Designing a minibinder against an actinomycete DUF4240 protein

The binder covers a stretch of the target where a long helix runs into a loop and returns as a shorter helix, a surface of mixed hydrophobic and charged side chains. The target is a DUF4240 domain-containing protein from Actinomycetes, possibly just one domain of it, and the binder has 70 residues.

Target: MTDTTGNVGRRPTRADEARFWALVESAWESLGAEPAALRRALVERTPGSGDTDLCTVGDWLDPFLDPFLDNLRDLCAQASSQDLADLDRVVERKLYEIDRSDIHEATDGSDDGFLYCRGFIVALGREFYEAVSADPAAAILDAECERMCYFFAHLHRERFGGWPDTGSGISRESASNAAGWRD

Starting binder: RKKMTLEEAEEFVREVAEKHDIDESNAEVHESSGNVVEISLSDDNGNVLYILFVFKGGDIYLVLYYRVRR

Backbone model:
Amino acid sequence: MTDTTGNVGRRPTRADEARFWALVESAWESLGAEPAALRRALVERTPGSGDTDLCTVGDWLDPFLDPFLDNLRDLCAQASSQDLADLDRVVERKLYEIDRSDIHEATDGSDDGFLYCRGFIVALGREFYEAVSADPAAAILDAECERMCYFFAHLHRERFGGWPDTGSGISRESASNAAGWRD
Amino acid sequence: RKKMTLEEAEEFVREVAEKHDIDESNAEVHESSGNVVEISLSDDNGNVLYILFVFKGGDIYLVLYYRVRR
């Protein structure tokens, strides 16, 4: 919920969220059938229905994460400072919204690792993100994507010399979303 | 990574089918483009299991199997 004064606690627009998720899908498209099949399986599966070690799925996806982020970088080659700030506001919010103790328990026991696990959940796209948000059992253990967590912020600093101003008032740190950590 | 021979992969499909009380003759092979093969096993109630193999470097790897969410 935004601050009643209007500017503090700025949220991403629906258009910016749609743009972000479309960029994620585009960045995955050229990487071929293997990551596509794995991403689809993670979305479609009934959590707990298989006999397969889900850490192994993360290992299979891991070599595709840097190429995915390289593609995402290329897709943003013409992005303005405002574009990158808008996209960073989306990622910031999506990481915050899954900063929850039940998802933490399903992914990783460490503070730093949990942020990176949330980065992985965002990187895999909207459908997986929504599946984990609705049912933490859909998450997979120890799968991390650190580069996703600050991707647009780092790109902004590289191209325009400073951190983007999202105006959000929230933190990406684990346990900063108090509502997600109530007993 | 669970590397397998072709015979081991075929036996794994049979074992999954038996575990879930599905006739292995119901198995359907779905080749994706590239190096991915999916095997579907359907029961009489319309439940579907997928077994996903990756072929890489002349080897067969079991990646996962799962029941499709309804």

At the start, the binder's fourth strand lies along this surface, reaching from target Trp60 to the loop around target Thr46. All structures and binding effects described here are computed predictions, not measurements.

With Val54Leu, predicted binding holds steady. On the binder's third strand, leucine touches target Glu34 and Trp60 just as valine does, so the extra carbon seems to add little. The starting binder remains the best design so far.

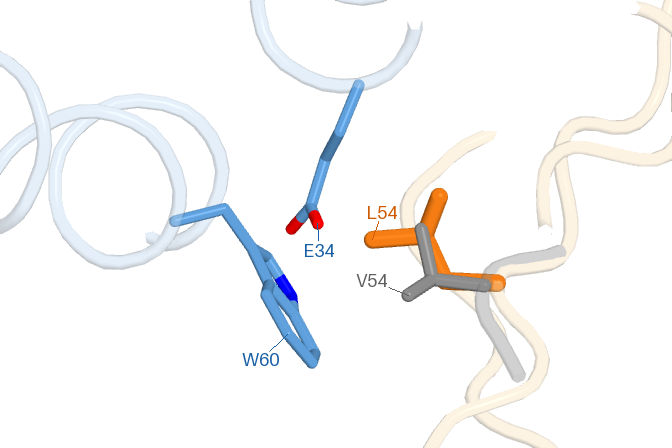
Val54Leu beside target Glu34 and Trp60, with the old side chain gray, the new one orange and target residues blue. Throughout, dashed lines are the polar contacts of just the one model drawn; some don't hold up in repeat predictions, and the text doesn't count them.

With Tyr50Asn, predicted binding comes out stronger than for the best design so far. The third-strand tyrosine has no lasting contact with the target, whereas asparagine hydrogen-bonds to target Glu44, as binder Tyr66 now does too. These bonds may outweigh a change at binder Glu38, which loses its salt bridge to target Arg40 and sits near the like-charged Glu44. Asn50 is carried forward.

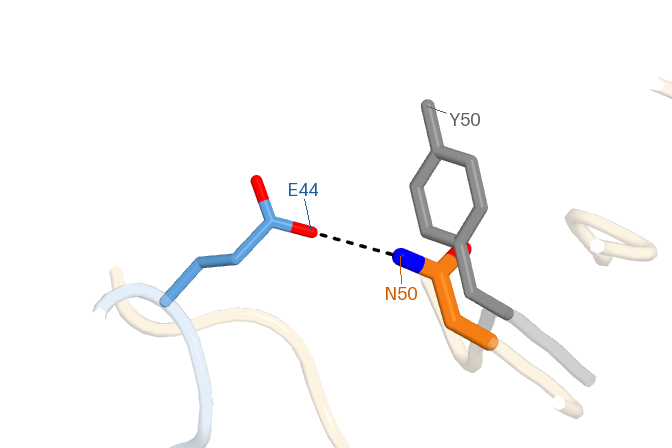
Tyr50Asn beside target Glu44.

Given Arg69Glu, modelled binding drops. In the binder's tail, arginine hydrogen-bonds to the backbone of target Val43 and Glu44 and contacts Thr46. Glutamate keeps only Thr46, and binder Tyr66 also lets go of Glu44. A negative charge probably suits neither that acidic neighbor nor the carbonyls at the helix end. Arginine stays.

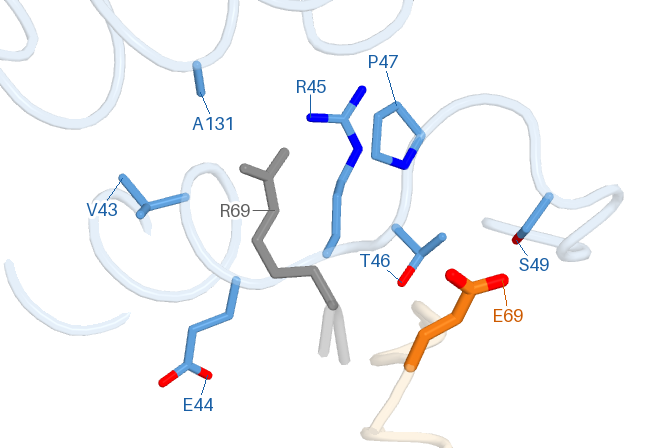
Arg69Glu beside target Val43 through Pro47.

The predicted interaction between the target and the Arg69Lys variant benefits. Lysine preserves the hydrogen bonds to target Val43, Glu44 and Thr46 and rests against Arg45, while binder Val63 gains a backbone hydrogen bond with target Thr56. The slimmer side chain may fit better while keeping the positive charge. Lys69 joins the best design so far.

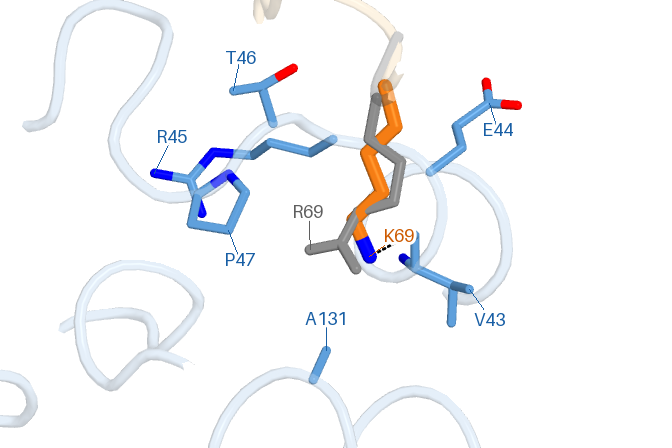
Arg69Lys beside target Val43 through Pro47.

Should Val63Ile and Leu64Gln be adopted, the target is expected to be held much more weakly. On the fourth strand, Val63 bonds through its backbone to target Thr56 and nestles against Val57 and Trp60; isoleucine retains only Trp60. Glutamine exchanges Leu64's contact with target Cys55 for Val57. Added bulk or added polarity could be responsible, and neither substitution is kept.

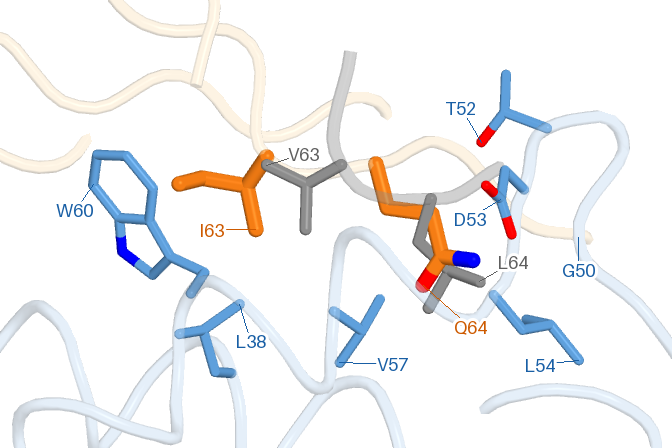
Val63Ile and Leu64Gln near target Leu54, Val57 and Trp60.

With Ser33Glu, computed binding is essentially unchanged. The first-strand serine only grazes target Ala33 and Glu34, while glutamate lies against Ala33 and hydrogen-bonds to its backbone. Binder Val63 and Lys69 lose backbone bonds to target Thr56 and Thr46, so gains and losses may cancel. Serine stays.

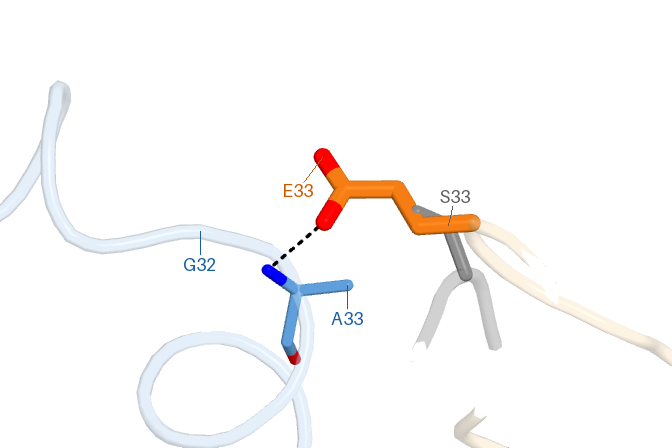
Ser33Glu beside target Gly32 and Ala33.

With Arg1Asn and Phe12Tyr, predicted binding comes out weaker than for the best design so far. At the binder's N-terminus, asparagine keeps arginine's contact with target Trp60 and adds Thr56. In the binder's helix, tyrosine loses phenylalanine's contact with target Leu54. A hydroxyl may suit that hydrophobic spot poorly, though the pair cannot be separated. Both are dropped.

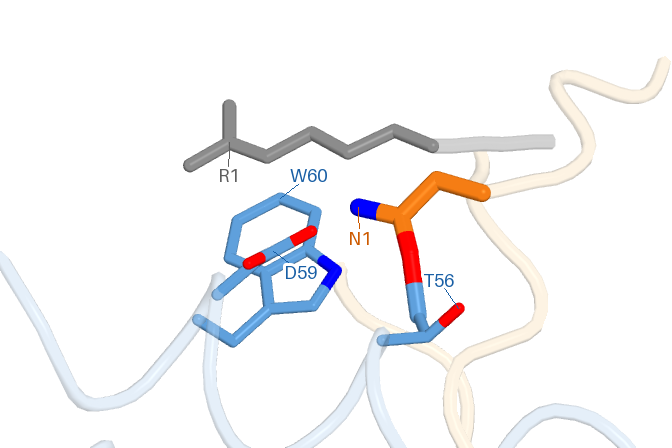
Arg1Asn near target Thr56, Asp59 and Trp60.

Given Leu64Thr and Arg67Val, modelled binding falls sharply. Threonine moves from target Cys55 to Val57, as glutamine did. Valine keeps Arg67's backbone pairing with target Thr46 but touches Ser49 without the hydrogen bond. Binder Val63 also loses its bond to target Thr56, and Tyr66 its bond to Glu44, suggesting a disturbance along the fourth strand. Neither substitution is retained.

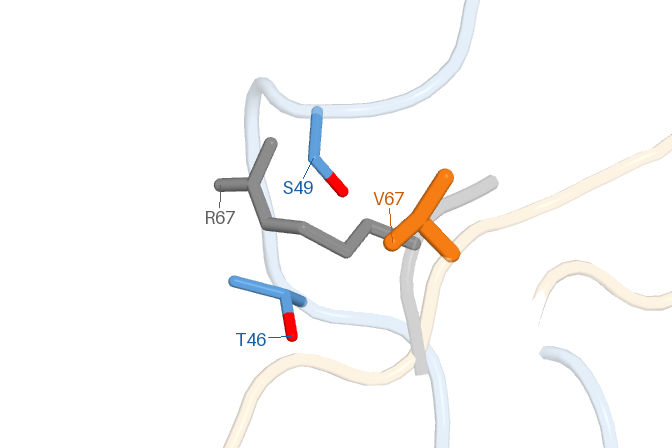
Arg67Val beside target Thr46 and Ser49.

The predicted interaction between the target and the Val63Trp, Leu64Tyr variant suffers. Tyrosine leaves target Cys55 and reaches widely, hydrogen-bonding to Asp51 and the Ser49 backbone and touching Gly50, Val57 and Trp60. Tryptophan, however, gives up valine's hold on Thr56 and Val57 and only brushes Trp60, from which binder Val54 and Tyr61 withdraw. The large rings may crowd the site, and both are dropped.

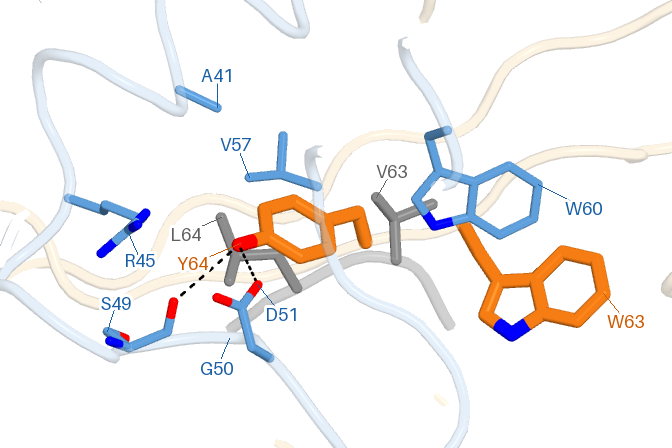
Val63Trp and Leu64Tyr near target Ser49, Asp51, Val57 and Trp60.

Should Phe12Tyr and Arg67Met be adopted, the target is expected to be held more weakly. Tyrosine again loses target Leu54. Methionine preserves the backbone pairing with target Thr46 but no longer hydrogen-bonds to Ser49. The recurrence casts suspicion on Tyr12 without isolating it, and the best design so far stands.

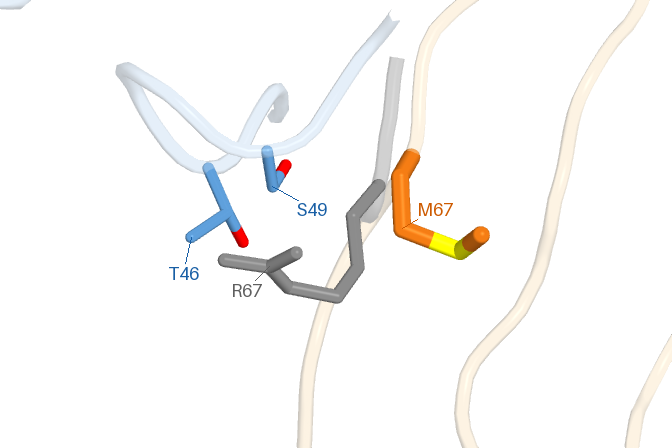
Arg67Met beside target Thr46 and Ser49.

With Val63Ala and Lys69Arg, predicted binding weakens. Alanine still touches target Trp60 but loses Thr56 and Val57. Arginine keeps Glu44 and Thr46, bonding to the backbone of Arg45 instead of Val43. Since arginine has already ranked below lysine here, alanine's share of the loss is uncertain. Val63 and Lys69 stay.

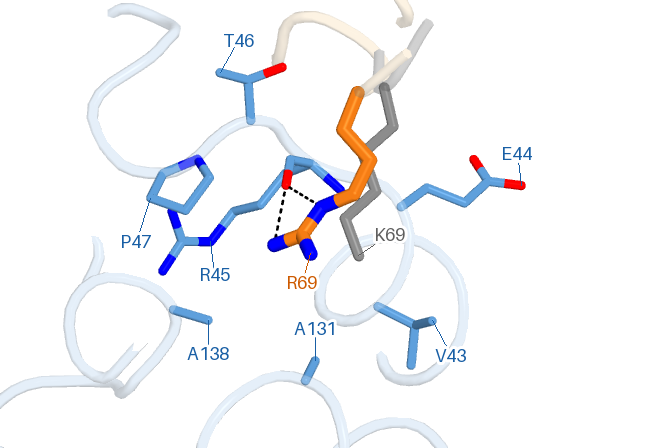
Lys69Arg beside target Val43 through Pro47.

With Ser33Val and Val36Leu, predicted binding comes out stronger than for the best design so far. Valine settles against target Ala33 and Glu34, which serine only skims. On the second strand, leucine keeps Glu34 and trades target Ala37 for Leu38. Binder Glu31 gains a salt bridge with target Arg40, and binder Asn35 a backbone hydrogen bond with Glu34. Better hydrophobic coverage of the long helix plausibly helps, though the credit belongs to the pair. Both are carried forward.

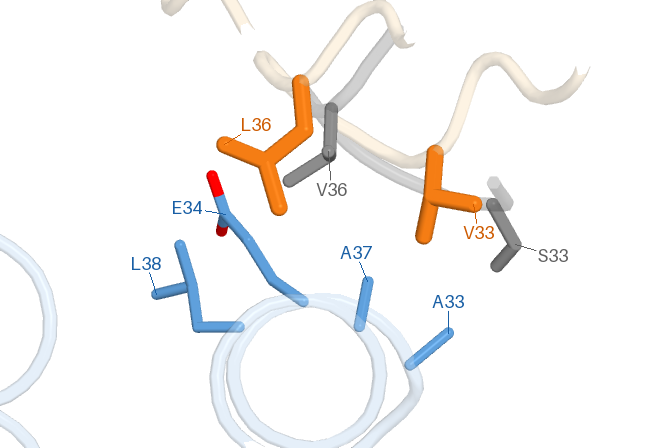
Ser33Val and Val36Leu against target Ala33, Glu34, Ala37 and Leu38.

Given Asn47Arg and Val54Leu, modelled binding drops. Neither asparagine nor arginine at third-strand position 47 holds a contact with the target, and leucine touches target Trp60 as valine does. Binder Glu31 loses its salt bridge and Val63 a bond to target Thr56, which the local contacts do not explain. Val54Leu was neutral in an earlier background, hinting at Arg47 as the cause. Neither is kept.

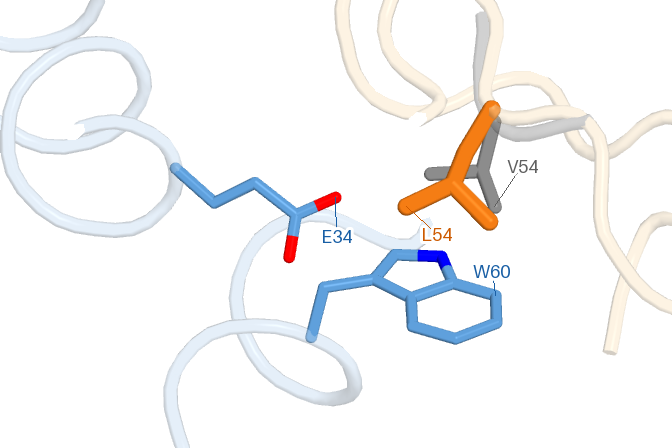
Val54Leu beside target Glu34 and Trp60.

The predicted interaction between the target and the Arg67Val variant is about the same. Valine maintains arginine's backbone hydrogen bonds with target Thr46 and Ser49, so the main chain appears to do most of the work. This points toward Leu64Thr in the earlier steep loss, although the background has since changed. Arginine stays.

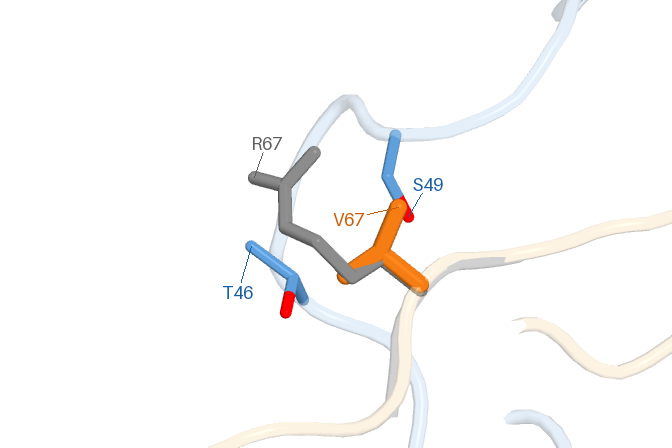
Arg67Val beside target Thr46 and Ser49.

Should Val33Glu and Arg67Val be adopted, the target is expected to be held far more weakly. Glutamate loses valine's contact with target Glu34 and hardly reaches Ala33, while Val67 keeps its pairing with Thr46 but loses the bond to Ser49. The binder shifts position, with Phe12, Glu31 and Asn35 losing contacts with the target. Because Arg67Val alone is neutral, Glu33 or the combination is the likely cause. Glutamate could stand in for serine earlier, so losing valine's fit may matter more than the charge. Both are dropped.

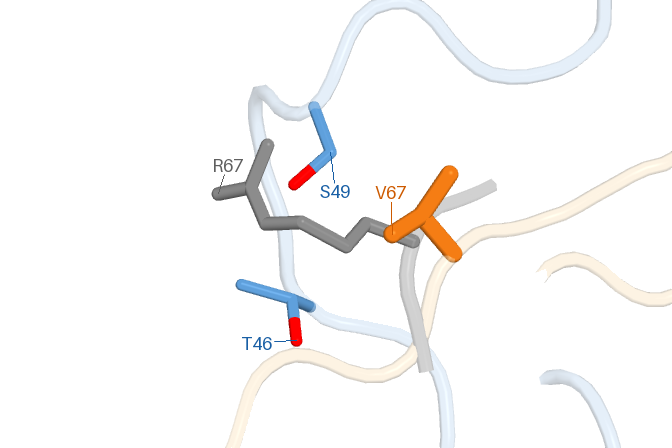
Arg67Val, here paired with Val33Glu, beside target Thr46 and Ser49.

The best design overall carries Ser33Val, Val36Leu, Tyr50Asn and Arg69Lys. It is predicted to bind far better than the start, with a confidently modelled interface.

Final binder: RKKMTLEEAEEFVREVAEKHDIDESNAEVHESVGNLVEISLSDDNGNVLNILFVFKGGDIYLVLYYRVKR

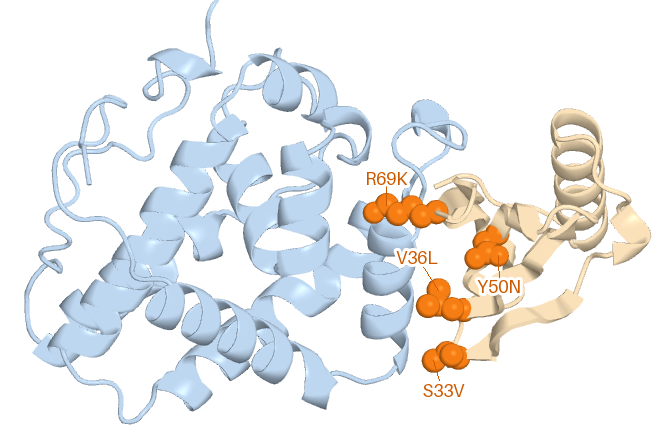
The final complex, with the target pale blue, the binder pale orange and side chains that differ from the start as orange spheres.

The predictions favor a binder whose fourth strand carries the interface: Val63 against target Thr56, Val57 and Trp60, Leu64 against Cys55, Tyr66 bonded to Glu44, and the backbone of position 67 paired with Thr46. At the end of the target's long helix they favor a positive residue at binder position 69, preferably lysine. Further up that helix they favor hydrophobic Val33 and Leu36 together, with binder Glu31 meeting target Arg40. Asparagine is preferred to tyrosine at position 50, although its bond to Glu44 is not evident in the final model. Taken singly, leucine at 54 and valine at 67 are tolerated.

The predictions disfavor glutamate at binder position 69 and, from paired substitutions only, resizing Val63, making Leu64 polar, swapping Val33 for glutamate, and adding a hydroxyl to Phe12 where it meets target Leu54.